# Exploring a minibinder against a bacterial DUF5615 domain-containing protein

Target sequence: MRFVIDMNLSPAWVDFLREAGHQAQHWSEIGPGDAPDETVLQWASENDHVLVTSDLDFGAMLAGSGRRRPSVVQIRSDLLTPVAIGTMVLAALQKAEPDLDRGALLSIDPGRARMRLLPLPGPELA

Starting binder, 65 residues: SSSSELRRELREMFDRLEDEQFDEEFVAAARDSLAFIRELLADPDIERVARASLRYLRRAIRERR

A model of the two together, with the target as the first chain:
Amino acid sequence: MRFVIDMNLSPAWVDFLREAGHQAQHWSEIGPGDAPDETVLQWASENDHVLVTSDLDFGAMLAGSGRRRPSVVQIRSDLLTPVAIGTMVLAALQKAEPDLDRGALLSIDPGRARMRLLPLPGPELA
Amino acid sequence: SSSSELRRELREMFDRLEDEQFDEEFVAAARDSLAFIRELLADPDIERVARASLRYLRRAIRERR
């Protein structure tokens, strides 16, 4: 799969994903570091990239916009390094690959890999 | 065969974390990741993930000391 890594994650994620056989770029190689979230999301959609981010707002943007693309991988952890959560991310990616190819939001937490293979029908029912 | 090699490699990496002086946060993260990889070895469909992760962790531990 092709990944774009958001500014809120280390460039180390590029090397990590490439070693696992994926294609990856960091946003700092593509556009301005202060680009609005909507610009990053739109670029990922237009270029058939899956967006990898720790920003929870991208999930809400997908739900609010009704977008089917891009797929987003959302890392929800206090520790955001490949050492800390990279294996859980890779395992979730392998399982979720068919749905990520079609359009999905995948959320990943430490200690529990939540493999929610969604197009989001709505954000949540509190 | 292939699972046996990964389990042996996991033991070696757990030993390396115990034997070398790393900061506590790094050790906790690496140990948790190694433990997760060990749980994944029961599923042959994710063995490639385990191998890639071990390769990365081995290098990260080596470069940290």
């Amino acid at each position: 799969m092709r990944f774009v890594i958001d500014m809120n994650l280390s460039p180390a994620w590029v090397d990590f994903l490439r070693e696992a056989g994926h294609q990856a770029q960091h946003w700092s190689e593509i556009g301005p570091g202060d680009a609005p979230d909507e610009t990053v999301l739109q670029w990922a959609s237009e270029n058939d990239h899956v967006l990898v981010t720790s920003d929870l707002d991208f999930g809400a943007m997908l739900a609010g916009s009704g977008r089917r693309r891009p797929s987003v991988v959302q890392i929800r952890s206090d520790l955001l390094t490949p050492v800390a959560i990279g294996t859980m991310v890779l395992a979730a990616l392998q399982k979720a690959e068919p749905d990520l190819d079609r359009g999905a939001l995948l959320s990943i937490d430490p200690g529990r890999a939540r493999m929610r293979l969604l197009p989001l029908p709505g954000p949540e029912l509190a | 065969s292939s699972s046996s090699e990964l389990r042996r490699e996991l033991r070696e990496m757990f030993d390396r974390l115990e034997d070398e002086q790393f900061d506590e946060e790094f050790v906790a993260a690496a140990r948790d990741s190694l433990a997760f990889i060990r749980e994944l070895l029961a599923d042959p469909d994710i063995e490639r993930v385990a191998r890639a992760s071990l390769r990365y962790l081995r290098r990260a531990i080596r470069e940290r000391r």

The target site is mostly helical, with nonpolar residues such as Phe16, Ala20, Val83, Leu90 and Ala91 alongside polar Thr87 and Gln94 and charged Glu19. The binder meets it with helices 2 and 3. All structures and binding outcomes here are computed, not measured.

Every substitution is in the binder. Each design is built from, and compared with, the current lead: the best design so far, initially the starting binder.

## p.Asp45Ser

Binder Asp45, in helix 3, hydrogen-bonds through its backbone to target Gln94. Could serine here weaken the interaction?

Prediction: Unlikely; it should strengthen it, and this design becomes the current lead. Ser45 keeps the same backbone bond, so the contacts do not explain the gain.

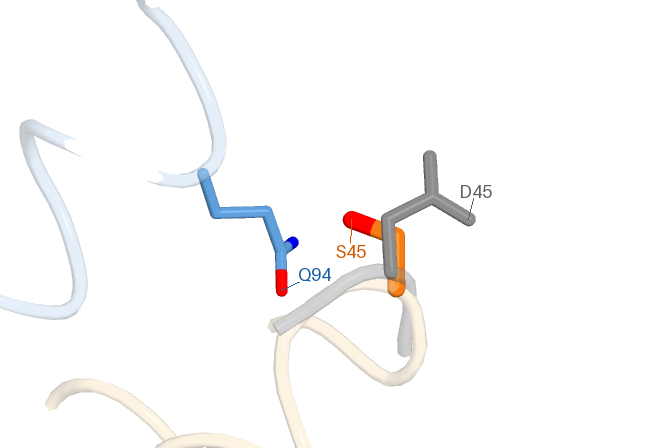
Close-up of p.Asp45Ser near target Gln94, with the old side chain gray, the new one orange and the target blue. Only one of the repeated predictions is pictured each time, with dashes for its possible hydrogen bonds; the discussion ignores those that don't recur across predictions.

## p.Ala30Glu

Binder Ala30, in helix 2, only grazes target Val83. Does glutamate reduce affinity?

Prediction: Yes, modelled affinity falls steeply, and the lead stands. The binder can no longer be placed reliably on the target. A longer, charged side chain probably fits poorly beside nonpolar Val83.

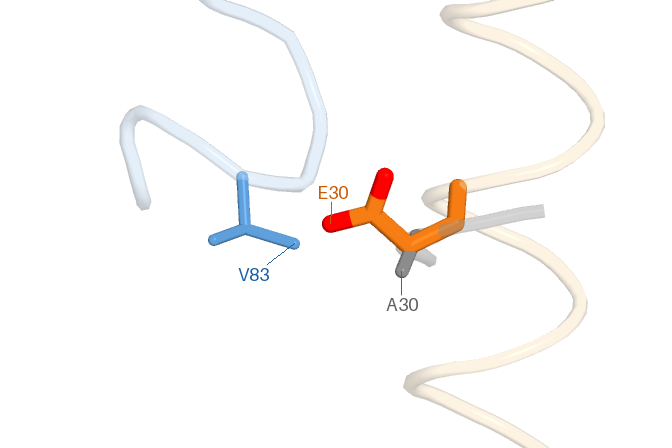
The p.Ala30Glu substitution beside target Val83.

## p.Arg11Glu

Binder Arg11, in helix 1, has no consistent contact with the target. Is binding better after reversing its charge, or not?

Prediction: Not better; about unchanged, so the substitution is set aside. Glu11 also stays off the interface. Binder Arg55 loses a hydrogen bond to the backbone of target Glu19, apparently at little cost.

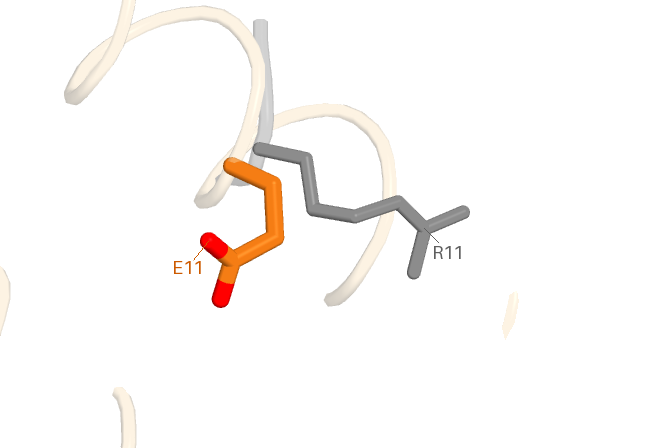
The p.Arg11Glu substitution, with no target residue near enough to draw.

## p.Ser53Tyr

Binder Ser53, in helix 3, rests against target Thr87 and hydrogen-bonds to it. Does tyrosine cost anything in binding?

Prediction: Yes, a great deal, so serine stays. Tyr53 touches target Phe16, Val83 and Thr87 and bonds to the Val83 backbone, but the Thr87 hydrogen bond disappears, and binder Val49 loses contact with target Gln94. Despite its wider reach, the ring probably disrupts a close fit.

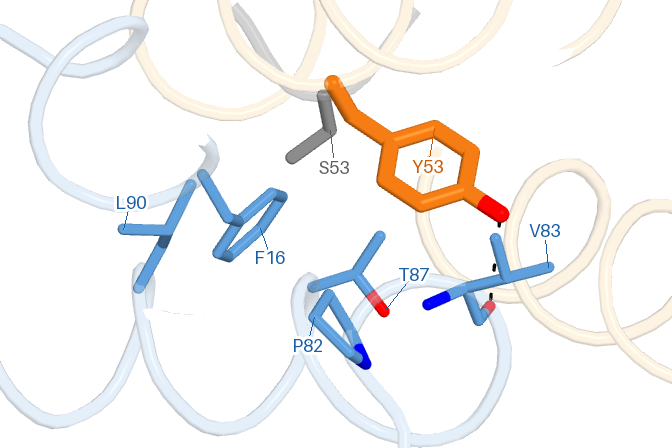
The p.Ser53Tyr substitution among target Phe16, Pro82, Val83, Thr87 and Leu90.

## p.Ala30Leu

Binder Ala30 offers target Val83 only a glancing touch from helix 2. In brief, what is the expected effect of leucine?

Prediction: It is expected to diminish binding, and alanine remains. Leu30 does pack against Val83. Since glutamate also fares poorly, space is probably limited here, with charge perhaps adding a further penalty.

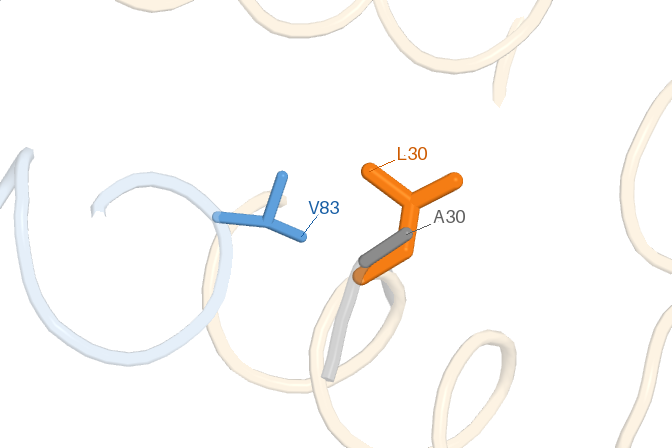
The p.Ala30Leu substitution beside target Val83.

## p.Ala52Arg

Binder Ala52, in helix 3, lies against target Ala20. Could arginine weaken the interaction?

Prediction: Yes, it likely weakens it greatly, and the lead is unchanged. No dependable bound arrangement emerges. Two facing alanines let helices approach closely, which may leave no room for a long, charged side chain.

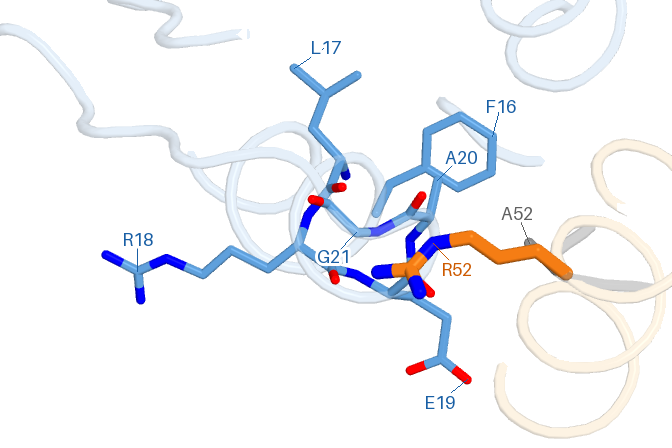
The p.Ala52Arg variant laid onto the earlier design's pose, near target Phe16 through Gly21.

## p.Leu57Tyr

Binder Leu57, in helix 3, makes a nonpolar contact with target Val83. Does tyrosine reduce affinity?

Prediction: Yes, computed affinity drops sharply, so leucine stays. Tyr57 still touches Val83 and hydrogen-bonds to the backbone of target Pro82 and Val83. Binder Ala29, Phe36 and Tyr56 gain contacts, while binder Arg55 loses its bond to target Glu19. The added contacts may reflect an interface shifting to accommodate an awkward ring.

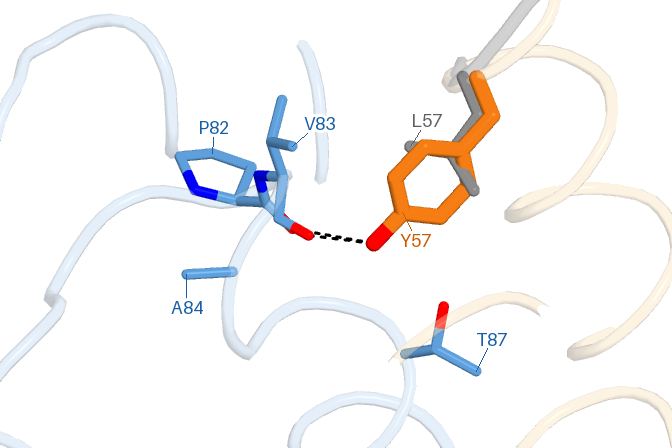
The p.Leu57Tyr substitution near target Pro82, Val83, Ala84 and Thr87.

## p.Tyr56Leu

Binder Tyr56, in helix 3, leans on target Phe16 and Pro82. Is binding better with leucine, or not?

Prediction: It is much worse, and tyrosine is retained. The binder's position on the target becomes uncertain. Aromatic rings pair well with phenylalanine and proline, and the smaller leucine probably cannot cover the same surface.

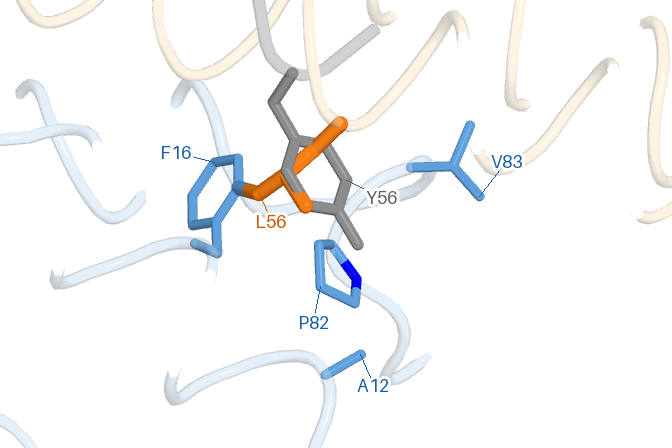
The p.Tyr56Leu substitution near target Ala12, Phe16, Pro82 and Val83.

## p.Glu9Thr + p.Met13Leu

Binder Glu9 and Met13, both in helix 1, make no lasting target contact. Does changing them to threonine and leucine, respectively, cost any binding?

Prediction: No, it gains binding, and both join Ser45 in the current lead. Neither new residue engages the target, so contacts offer no explanation. An effect on the binder's own fold is possible, but neither substitution can be credited alone.

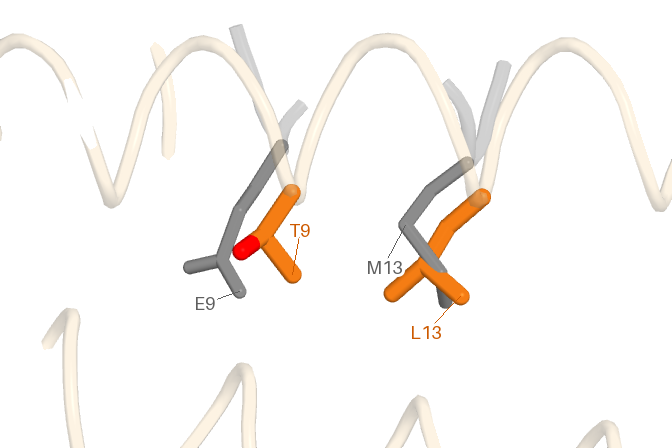
The p.Glu9Thr + p.Met13Leu pair, with no target residue near enough to draw.

## p.Leu57Phe

Binder Leu57 sits against target Val83. What effect on binding is expected from phenylalanine at this helix 3 position?

Prediction: Binding should diminish, so the lead stands. Phe57 keeps the Val83 contact, and binder Arg48 gains a hydrogen bond to target Gln94. Together with tyrosine, this suggests that a rigid ring fits poorly here even without a hydroxyl.

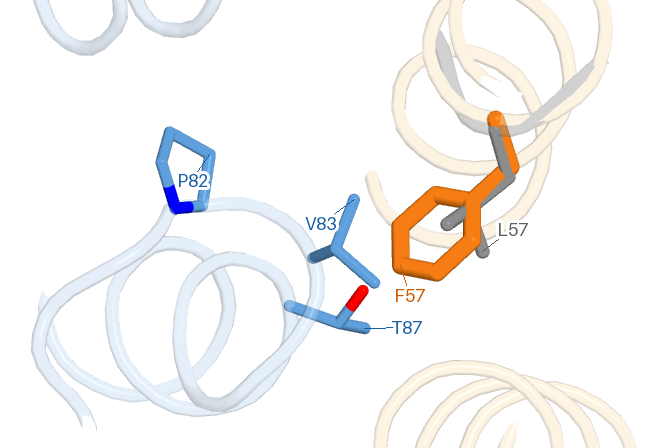
The p.Leu57Phe substitution near target Pro82, Val83 and Thr87.

## p.Ala29Thr

Binder Ala29, in helix 2, touches target Ala84. Could threonine weaken the interaction?

Prediction: Unlikely; it should stay similar, and the lead keeps alanine. Thr29 reaches target Val83 as well as Ala84, while binder Phe26 loses its Val83 contact. The two changes may offset each other.

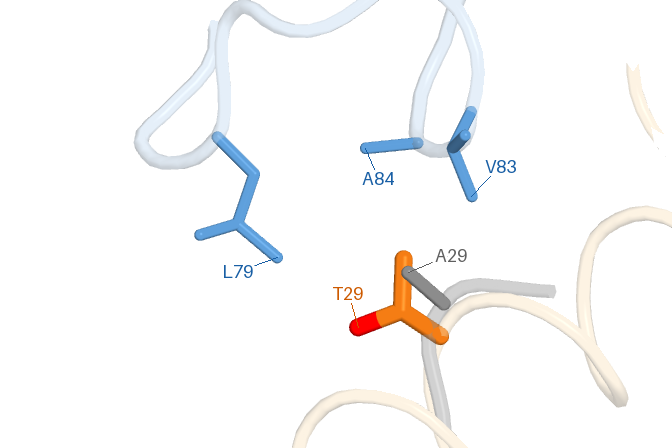
The p.Ala29Thr substitution near target Leu79, Val83 and Ala84.

## p.Ile46Met

Binder Ile46, in helix 3, packs against target Gln94. Does methionine reduce affinity?

Prediction: No, modelled affinity seems to increase, and Met46 enters the current lead. It contacts target Ala91 and Lys95 as well as Gln94. Its longer, unbranched side chain probably follows the target helix more closely, and even glutamine and lysine offer carbon segments for nonpolar packing.

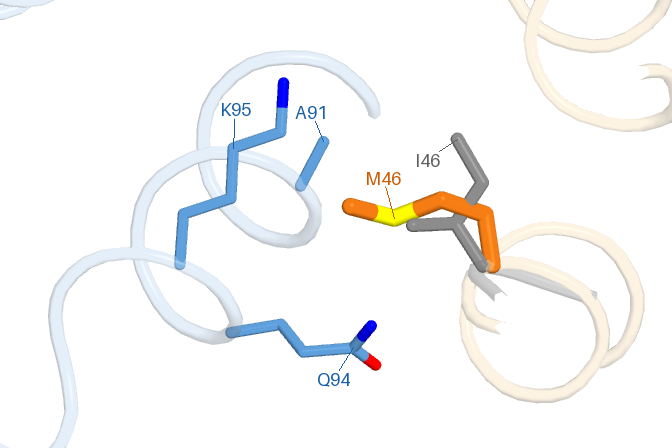
The p.Ile46Met substitution beside target Ala91, Gln94 and Lys95.

## p.Ala29Asp

Binder Ala29 faces target Ala84 from helix 2. Is binding better with aspartate, or not?

Prediction: Not better; essentially unchanged, so aspartate is not adopted. Asp29 preserves the Ala84 contact. Tolerance of both threonine and a charged residue suggests a position partly open to solvent.

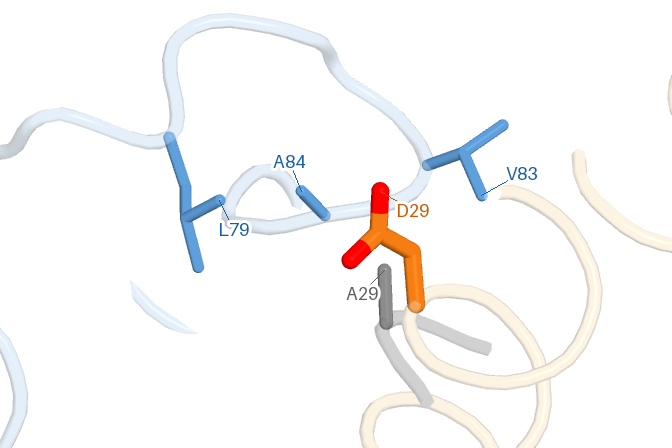
The p.Ala29Asp substitution near target Leu79, Val83 and Ala84.

## p.Val49Tyr

Binder Val49, in helix 3, nestles among target Leu90, Ala91 and Gln94. Does tyrosine cost anything in binding?

Prediction: Yes, the loss is large, and valine stays. Tyr49 touches target Ala20, Leu90 and Gln94 and hydrogen-bonds to Gln94, but leaves Ala91. Binder Ser45 loses its Gln94 bond, and binder Met46 loses target Ala91 and Lys95. The bulky ring probably pries this end of the helix away.

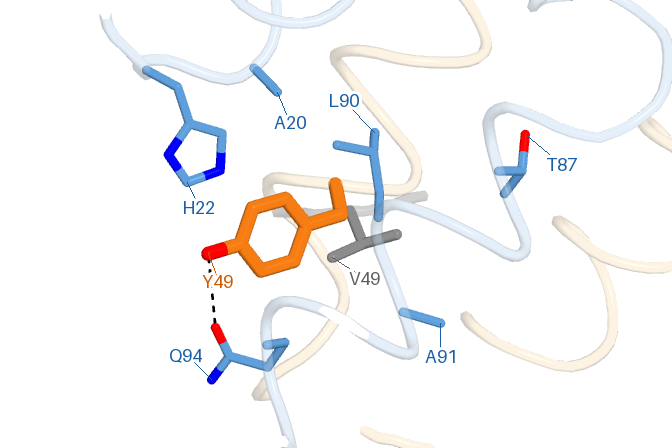
The p.Val49Tyr substitution among target Ala20, His22, Thr87, Leu90, Ala91 and Gln94.

## p.Ala29Val + p.Ala60Glu

Binder Ala29, in helix 2, contacts target Ala84, while binder Ala60, in helix 3, just brushes target Val83. What is the expected effect of valine at 29 together with glutamate at 60?

Prediction: No appreciable effect on binding, and neither is kept. Both new side chains pack against Val83, and Val29 retains Ala84, but binder Ser33 loses a hydrogen bond to the Ala84 backbone. Gains and losses may balance, though the separate effects are unknown.

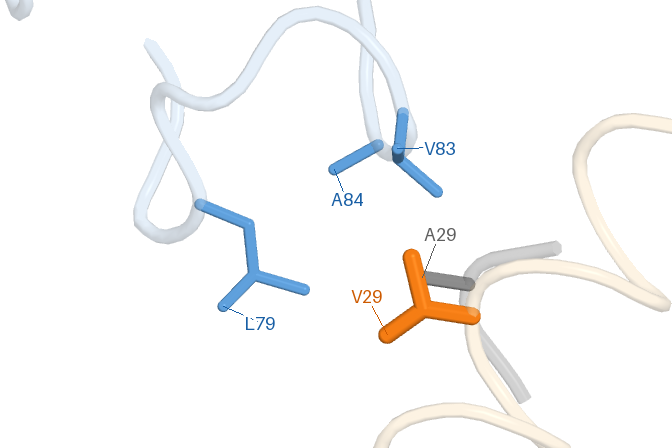
The p.Ala29Val substitution near target Leu79, Val83 and Ala84.

## p.Leu57Met

Binder Leu57 meets target Val83 from helix 3. Could methionine weaken the interaction?

Prediction: Unlikely; it should stay similar, and the lead keeps leucine. Met57 maintains the Val83 contact. A flexible nonpolar chain can probably adapt to a space that suits neither aromatic ring.

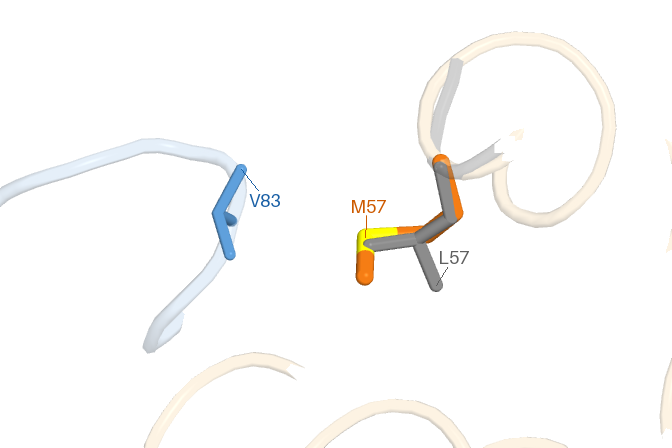
The p.Leu57Met substitution beside target Val83.

## The resulting binder

The best design overall carries p.Glu9Thr + p.Met13Leu + p.Asp45Ser + p.Ile46Met. It is predicted to bind far better than the starting binder, and its interface is modelled with confidence.

Final sequence: SSSSELRRTLRELFDRLEDEQFDEEFVAAARDSLAFIRELLADPSMERVARASLRYLRRAIRERR

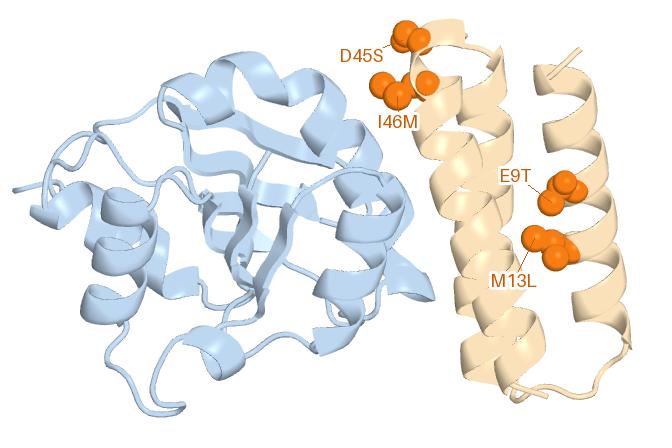
The whole final complex, with the target pale blue, the binder pale orange and the side chains that differ from the start as orange spheres.

## What this target wants from a binder

The predictions favor a close, largely nonpolar fit along binder helix 3. That means compact Val49 against target Leu90 and Ala91, small Ala52 against target Ala20, and small, polar Ser53 bonding to target Thr87. Aromatic Tyr56 suits target Phe16 and Pro82, whereas leucine or methionine at 57 suits target Val83. Extra reach is favored at 46, where methionine spans target Ala91, Gln94 and Lys95. Serine is preferred to aspartate at 45, and the binder's Thr9 and Leu13 help as a pair, for reasons the contacts leave open.

On binder helix 2, Phe26, Phe36, Ile37 and Leu40 supply packing and Ser33 bonds to the target backbone. On helix 3, Arg48 and Arg55 bond to the backbone of target Ala20 and Glu19, respectively, and Arg59 forms a salt bridge with Glu19. None of these binder positions is varied, so their preferences remain untested.

Binder position 29 tolerates several modest side chains, but its neighbor at 30 favors alanine. The predictions argue against glutamate or leucine at 30, tyrosine at 49 or 53, arginine at 52, leucine at 56 and aromatic rings at 57, even where these add contacts.